# Design review: an antibody Fv against a Psychrosphaera response regulator

Target sequence: MKKIKILLVDDEEFNFEMLALSLGERFELCYVSSGQKALQKTIVNKPDILLLDVCMPGIDGYDTCRLLKNTPETSQIPVIMLSGLEAETDKKEGFAAGCDDYVTKPFDMTELIEKIERYTVKKK

Starting Fv: VH: QVQLVQSGAEVKKPGSSVKVSCKASGGRFDLPLLSWVRQAPGQGLEWMGRIVVSNGNTNYAQKFQGRVTITADKSTSTAYMELSSLRSEDTAVYYCARITVTMVGKRSHADMRVWGQGTAVTVSS VL: DIQMTQSPSSLSASVGDRVTITCRASQSISNRLSWYQQKPGKAPKLLIYAASTLQSGVPSRFSGSGSGTDFTLTITSLQPEDFATYYCQQNTLSTATFGQGTKVEIK

Structure prediction before any mutation:
């Protein structure tokens, strides 16, 4: 049985550790701490979906998403943006960068898993 | 909606062990993180430990290390807490609680949002 | 293990009063602090998480503040149903520690 592979791009390692504790056996979680490293990790890891934090130092989540969506090897992989901002402007910027969906903080893991399944269960 | 139902009250002698169960029902989501918390009569809340139900990993409070064993059975959605070498000071109500992980801002948080009804354990000669 | 110290251990107040309860952690816990309410014979109920985020269904008269080691729960206009014991709790990665509790009694 193949696990659904998730790549988390988030500069806070504690978020990776907490998410890893919350996921069931159907998921495999991989991690990078910066947008700068996301493209190469995505090419090597070939995840089924990316979770991409918006607010990161260096290149932010929007620029990271643009890079992934403009790169042929990674452009087909679903990207869900994780944002602490609820304003309509932030949603517009995320979708303009090419993201597939958006989750606004605060959210619990039930909400996040439902989103992940929407973009990965259909890929059978 | 998730509910946690615990086993019934127990009376135990010093030196024995007690095993309290906590059955989860409702909800269709993957396995919860569960904690056990106790409260002696007239006293505050005391965290005993937690389990990652999906893989069996546990962490225990230092006070209970060596006496507490927390386990889970995924097929029945039931967690267990066993406390050995009981003393009169172990007389308490024992609660299980589901931990919910929430992302808020840049940080993740783990909070006990759903609690069992409690199991009274009395240790007396 | 991180130690959590609440102050005061008890207080008496009247309906309508502003009540402040403090909690101090033995080391920085960032904003990883929760507040619980417990009434006699009942399991605790979550009020506030992430130091200041109000749980769904909790009245807006409850608020939390603080970061690092010093945290405060405030009830701005005490109601009859608010007489209870309040606990702070740190919830870092794999452990949880409760404060000793603050009993809020009717004056």
């Amino acid at each position: 049985m193949k696990k659904i592979k998730i790549l988390l791009v988030d500069d806070e390692e504690f978020n990776f550790e907490m998410l890893a504790l919350s996921l069931g056996e159907r998921f495999e979680l991989c991690y990078v701490s910066s947008g700068q490293k996301a493209l190469q990790k995505t090419i090597v890891n070939k995840p089924d979906i990316l979770l991409l934090d918006v607010c990161m130092p260096g290149i932010d989540g929007y620029d990271t998403c643009r890079l992934l969506k403009n790169t042929p090897e990674t452009s087909q992989i679903p990207v869900i943006m994780l944002s602490g901002l609820e304003a309509e402007t932030d949603k517009k910027e995320g979708f303009a960068a090419g993201c597939d969906d958006y989750v606004t903080k605060p959210f619990d893991m039930t909400e996040l898993i439902e989103k992940i399944e929407r973009y990965t269960v259909k890929k059978k | 909606q998730v509910q946690l139902v615990q086993s019934g009250a127990e009376v135990k002698k010093p030196g024995s062990s007690v095993k309290v169960s906590c059955k989860a029902s409702g909800g269709r989501f993957d396995l919860p993180l569960l904690s056990w918390v106790r409260q002696a009569p007239g006293q505050g809340l005391e965290w005993m430990g937690r389990i990652v139900v999906s893989n069996g990993n546990t962490n225990y409070a230092q006070k209970f290390q060596g006496r507490v064993t927390i386990t889970a059975d995924k097929s029945t959605s039931t967690a267990y807490m066993e406390l050995s070498s009981l003393r009169s000071e172990d007389t308490a109500v024992y609660y299980c609680a589901r931990i919910t992980v929430t992302m808020v801002g840049k940080r993740s948080h783990a909070d006990m949002r759903v609690w069992g009804q409690g199991t009274a354990v009395t240790v007396s000669s | 293990d991180i130690q959590m110290t609440q102050s005061p251990s008890s207080l008496s107040a009247s309906v309508g009063d502003r009540v402040t309860i403090t909690c101090r952690a033995s080391q920085s816990i960032s904003n990883r602090l929760s507040w619980y309410q417990q009434k006699p014979g009942k399991a605790p109920k979550l009020l506030i998480y992430a130091a200041s985020t109000l749980q769904s269904g909790v009245p807006s008269r409850f608020s939390g503040s603080g970061s690092g080691t010093d945290f405060t729960l405030t009830i701005t206009s005490l109601q009859p149903e608010d007489f209870a014991t309040y606990y702070c709790q740190q919830n870092t990665l794999s452990t949880a520690t409760f404060g000793q509790g603050t009993k809020v009694e009717i004056k």

The target is a response regulator from Psychrosphaera, or possibly one domain of it. Every structure and binding outcome here is computed, and none is measured. Binder residues carry H: for the heavy chain or L: for the light chain, and target residues have no prefix. Numbering is sequential along each chain.

The site combines a hydrophobic helical face (Phe14, Met18, Leu21), an acidic cluster (Asp10, Asp11, Glu12, Asp53) and the stretch from Lys105 to Met109, with Glu25 and Arg26 at one edge. In the starting design, CDR-H3 forms backbone hydrogen bonds with Phe107 and Met109 and reaches into the acidic cluster, while CDR-H1, CDR-L1 and CDR-L3 meet the helical face. Each trial modifies the working design, meaning the best design so far, and is compared with it.

## 1. H: aspartate 30 to tyrosine

H:Asp30, in CDR-H1, forms a salt bridge with Arg26. The tyrosine form of the binder is predicted to grip the target less tightly.

H:Tyr30 only grazes Leu23 and Gly24, which probably does not repay the loss of the charge pair. The aspartate stays.

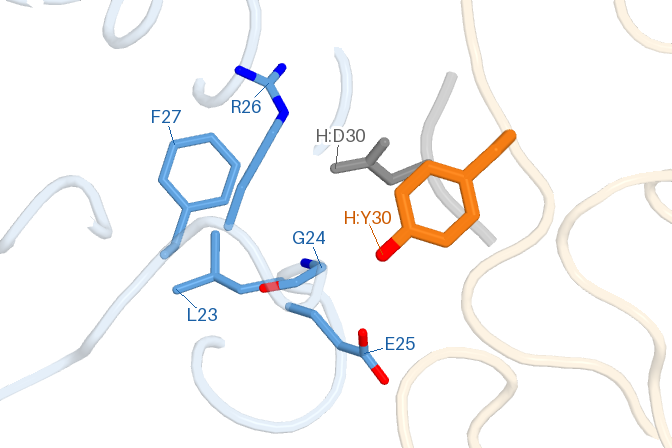
H: aspartate 30 to tyrosine near Leu23, Gly24 and Arg26, with the old side chain gray, the new one orange and target residues blue. These views use one predicted model apiece and draw its polar contacts as dashes; the text follows the consensus of the predictions, so the two can differ.

## 2. H: phenylalanine 29 to methionine, aspartate 30 to glutamate and valine 104 to tyrosine

In CDR-H1, H:Phe29 has no lasting target contact and H:Asp30 pairs with Arg26. In CDR-H3, H:Val104 rests against Pro106. Against the working design, this variant loses heavily on predicted affinity.

The complex cannot be modelled reliably, so its contacts are unknown. Replacing the phenylalanine might unsettle CDR-H1, or the tyrosine might crowd Pro106, but no single substitution can be blamed. None is kept.

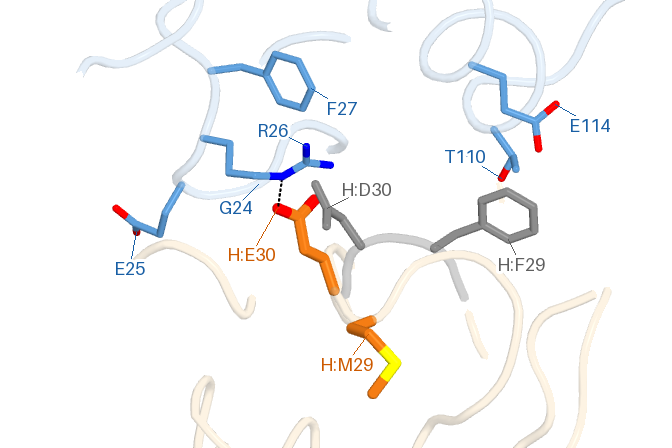
H: aspartate 30 to glutamate and phenylalanine 29 to methionine, shown with Glu25, Arg26, Thr110 and Glu114.

## 3. H: aspartate 30 to tyrosine, glycine 105 to tyrosine and serine 108 to isoleucine

H:Asp30 pairs with Arg26, and the backbone of H:Gly105 hydrogen-bonds to Lys105. Further along CDR-H3, H:Ser108 hydrogen-bonds to Asn15 and lies against Met18. These substitutions together yield a far looser binder in the prediction.

No dependable binding arrangement emerges. H:Tyr30 alone costs less in trial 1, which suggests that enlarging one or both small CDR-H3 residues adds to the damage. The set is dropped.

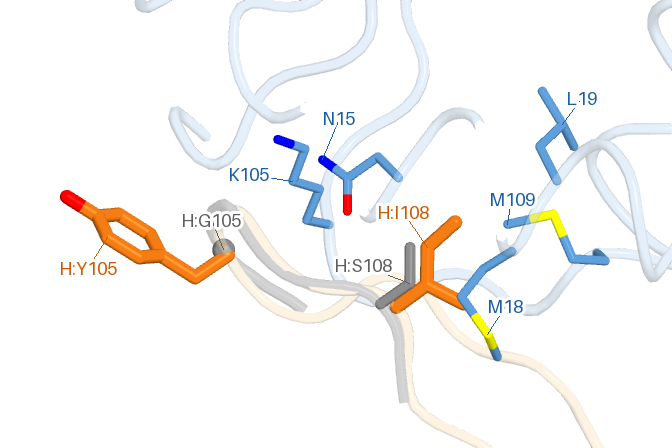
H: serine 108 to isoleucine and glycine 105 to tyrosine, shown with Asn15, Met18 and Lys105.

## 4. H: methionine 103 to leucine

H:Met103, in CDR-H3, fits against Asn15, Phe107 and Met109 and shares a backbone hydrogen bond with Phe107. In silico, leucine here should lower affinity for the target.

H:Leu103 keeps the bond and the packing with Phe107 and touches Lys105, but loses Asn15 and Met109. The longer, unbranched methionine probably follows this surface better, and it stays.

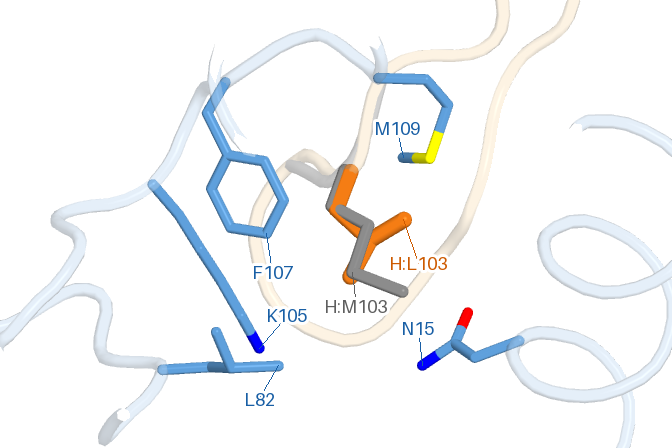
H: methionine 103 to leucine among Asn15, Leu82, Lys105, Phe107 and Met109.

## 5. H: serine 108 to arginine

H:Ser108 touches Met18 and bonds to Asn15 through both backbone and side chain. Arginine, when placed in the working design, shifts predicted binding sharply for the worse.

The variant has no trustworthy placement on the target. Serine's small hydroxyl likely suits a space too tight for arginine, a reading that also fits the isoleucine variant in trial 3. The serine stays.

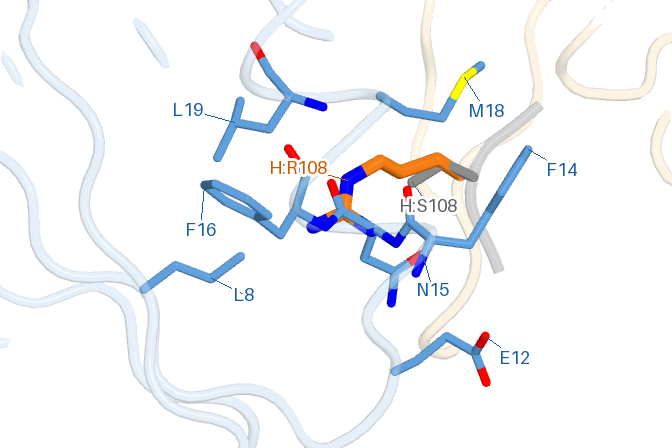
H: serine 108 to arginine, with the variant laid onto the earlier design's pose near Phe14, Asn15 and Met18.

## 6. L: arginine 32 to glutamate

L:Arg32, in CDR-L1, lies against Phe14. Assessed with glutamate here, the binder outperforms the working design in predicted affinity.

L:Glu32 makes no persistent target contact in this model, and the gains appear elsewhere. H:Arg107 now touches Glu12 and forms a salt bridge with it, and H:Val52 meets Leu21, although H:Met103 loses Asn15. Reversing the light-chain charge may help position the positively charged CDR-H3. The substitution is carried forward.

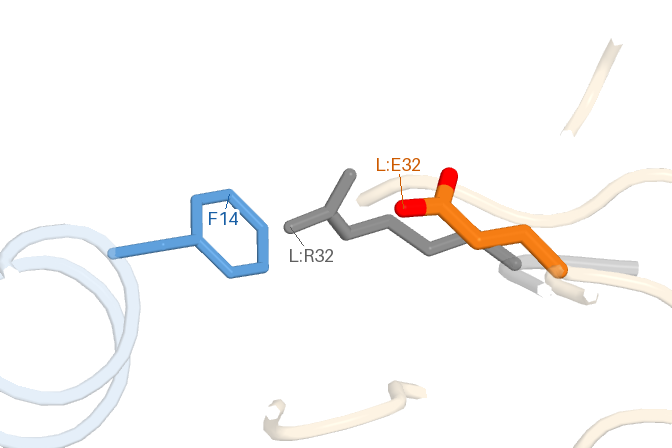
L: arginine 32 to glutamate beside Phe14.

## 7. H: histidine 109 to lysine

H:His109, in CDR-H3, only brushes Met18. The lysine form of the binder is expected to hold the target less tightly.

H:Lys109 also just brushes Met18, and H:Thr102 gains a contact with Asp108. These contacts do not explain the loss. The histidine stays.

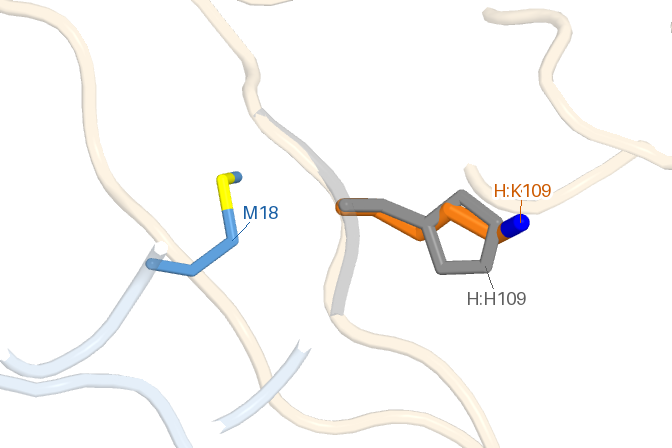
H: histidine 109 to lysine beside Met18.

## 8. H: alanine 110 to methionine

H:Ala110, the next CDR-H3 residue, scarcely reaches Met18. Against the working design, the methionine variant wins on computed affinity.

H:Met110 settles against Met18, and H:Thr102 picks up Asp108. That second contact also appears in trial 7 without a net benefit, so fuller hydrophobic cover of Met18 is the likelier cause. The methionine joins the working design.

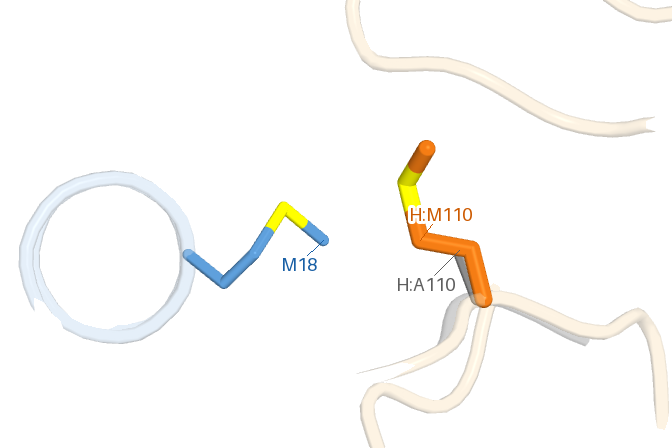
H: alanine 110 to methionine beside Met18.

## 9. H: proline 32 to tyrosine

H:Pro32, in CDR-H1, sits against Ser22. Tyrosine at this position yields what is predicted to be a tighter binder.

H:Tyr32 has no stable contact with the target. H:Leu31 now meets Ile113, while H:Thr102 loses Asp108 and L:Leu93 loses Leu21. Removing proline's backbone constraint may let the neighbouring leucine reach a hydrophobic partner. The tyrosine is kept.

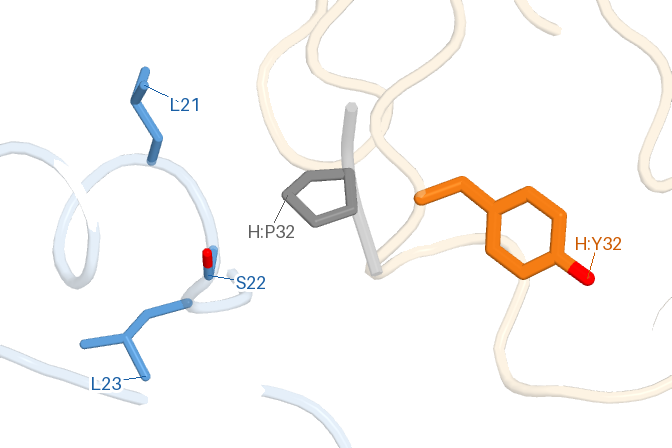
H: proline 32 to tyrosine near Leu21, Ser22 and Leu23.

## 10. H: asparagine 57 to lysine

H:Asn57, in CDR-H2, does not consistently touch the target. By calculation, lysine here should reduce affinity.

H:Lys57 does not engage the target either, so the contacts offer no reason for the result. The asparagine stays.

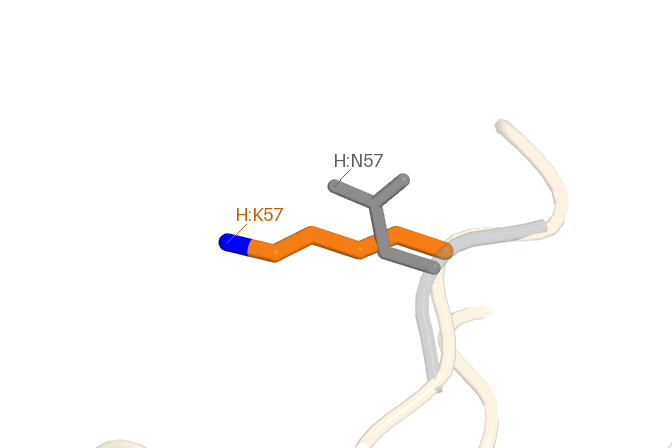
H: asparagine 57 to lysine, with no target residue close enough to be drawn.

## 11. H: valine 101 to proline

H:Val101, in CDR-H3, touches Met18 and Met109 and shares a backbone hydrogen bond with Met109. Proline, when placed in the working design, shifts modelled binding very unfavorably.

H:Pro101 retains all these contacts, so they do not account for the large loss. Its ring may strain the backbone where the loop runs along the target. The valine stays.

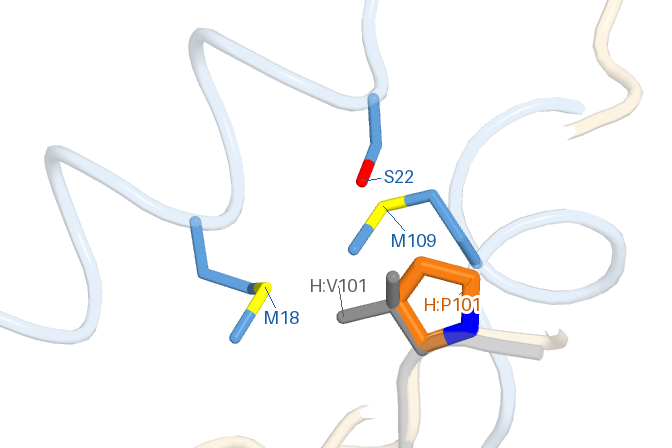
H: valine 101 to proline near Met18, Ser22 and Met109.

## 12. H: arginine 98 to lysine, H: methionine 112 to glutamate and L: asparagine 91 to phenylalanine

H:Arg98, at the base of CDR-H3, hydrogen-bonds to Thr110. Neither H:Met112 in CDR-H3 nor L:Asn91 in CDR-L3 has a regular target contact. Assessed with all three substitutions, the binder is predicted to outperform the working design.

None of the new residues keeps hold of the target, the Thr110 bond is gone, and H:Thr100 loses Asp108. The contacts leave the gain unexplained, though better internal support for CDR-H3 is possible. All three are carried forward, with no individual credit.

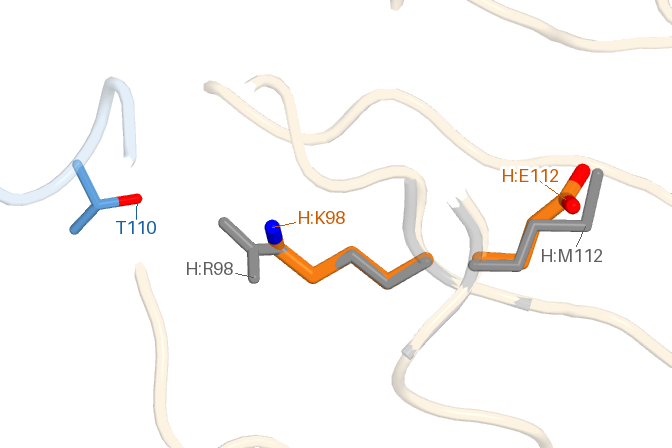
H: arginine 98 to lysine and methionine 112 to glutamate, shown with Thr110.

## 13. H: valine 101 to isoleucine

In the current working design, H:Val101 lies against Met109 and keeps its backbone bond there. The isoleucine form is predicted to grip the target about as tightly.

H:Ile101 preserves those interactions and reaches Met18, while H:Thr102 meets Pro106. The position seems to tolerate a slightly larger side chain with valine's backbone preferences, which proline does not share. With no clear gain, the valine stays.

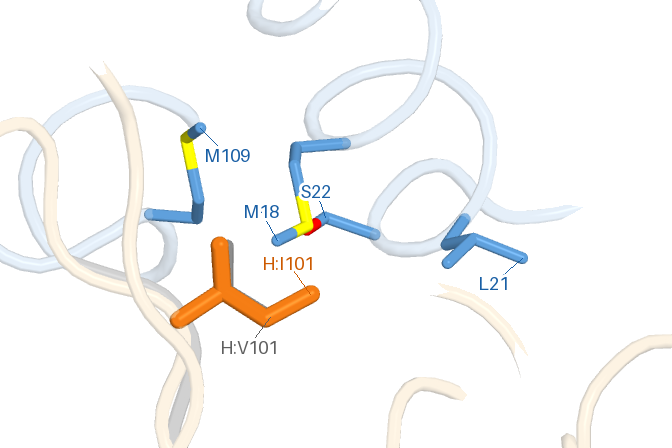
H: valine 101 to isoleucine near Met18, Leu21, Ser22 and Met109.

## 14. H: lysine 106 to tyrosine

H:Lys106, in CDR-H3, forms salt bridges with Asp11 and Asp53 and a hydrogen bond to the backbone of Cys55. Its own backbone bonds to Asn15. Against the working design, the tyrosine variant loses on predicted affinity.

H:Tyr106 keeps only the Asn15 bond. A neutral ring presumably cannot replace a positive charge in this acidic pocket. The lysine stays.

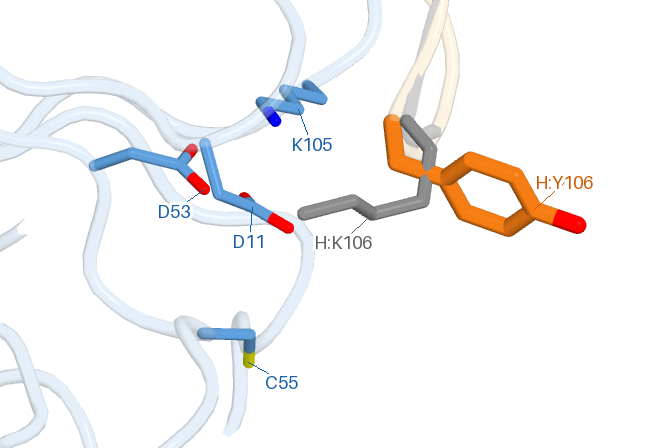
H: lysine 106 to tyrosine among Asp11, Asp53, Cys55 and Lys105.

## 15. H: serine 54 to histidine, methionine 103 to serine and methionine 110 to isoleucine

H:Ser54, in CDR-H2, skims Leu23, Gly24 and Glu25. H:Met103 now fits among Asn15, Leu82, Lys105 and Phe107, and H:Met110 covers Met18. Applied together, the substitutions yield a looser binder in the model.

H:His54 reaches Arg26 and H:Ile110 still touches Met18, but H:Ser103 retains only the packing and backbone bond with Phe107. H:Val101 gains Met18 and H:Val104 gains Pro106, while H:Lys106 loses its salt bridge with Asp53. Lost packing at H:103 would agree with trial 4, although this trial does not isolate it. None of the three is kept.

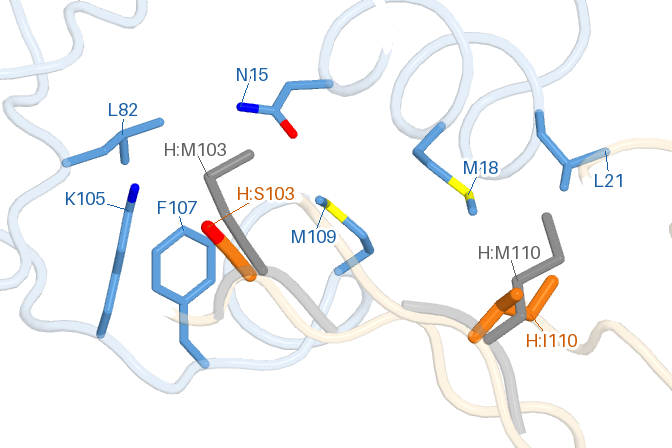
H: methionine 103 to serine and methionine 110 to isoleucine, shown with Asn15, Met18, Leu82, Lys105 and Phe107.

## The resulting design and what the target favors

The best design is the one from trial 12, and it is predicted to bind far better than the start. It carries H:Tyr32, H:Lys98, H:Met110, H:Glu112, L:Glu32 and L:Phe91.

Final Fv: VH: QVQLVQSGAEVKKPGSSVKVSCKASGGRFDLYLLSWVRQAPGQGLEWMGRIVVSNGNTNYAQKFQGRVTITADKSTSTAYMELSSLRSEDTAVYYCAKITVTMVGKRSHMDERVWGQGTAVTVSS VL: DIQMTQSPSSLSASVGDRVTITCRASQSISNELSWYQQKPGKAPKLLIYAASTLQSGVPSRFSGSGSGTDFTLTITSLQPEDFATYYCQQFTLSTATFGQGTKVEIK

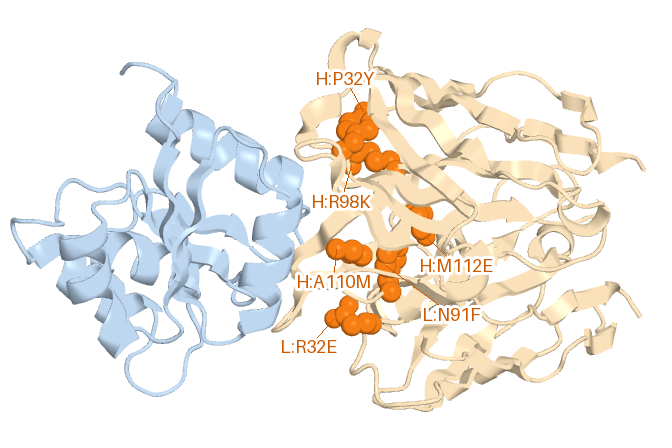
The whole final complex, with the target pale blue, the binder pale orange and side chains that differ from the start as orange spheres.

The predictions favor an interface carried by CDR-H3, with backbone bonds from H:101 to Met109 and from H:103 to Phe107. They favor valine or isoleucine at H:101, a long, flexible methionine at H:103, lysine at H:106 for Asp11 and Asp53, and a small, hydrogen-bonding serine at H:108 for Asn15. H:Arg107 adds a salt bridge with Glu12.

Around that core, the models favor hydrophobic cover of the helices: H:Met110 on Met18, H:Leu33 and L:Leu93 on Leu21, and H:Leu31 on Ile113. Tyrosine at H:32 and glutamate at L:32 seem to help mainly indirectly, although L:Glu32 does touch Phe14 in the final complex.

The predictions weigh most strongly against proline at H:101 and a bulky residue such as arginine at H:108. They also disfavor tyrosine in place of the charges at H:30 and H:106, a shorter side chain at H:103, and lysine at H:57 or H:109. Tyrosine at H:104 or H:105 warrants caution, since each appears only in a combination predicted to bind far worse.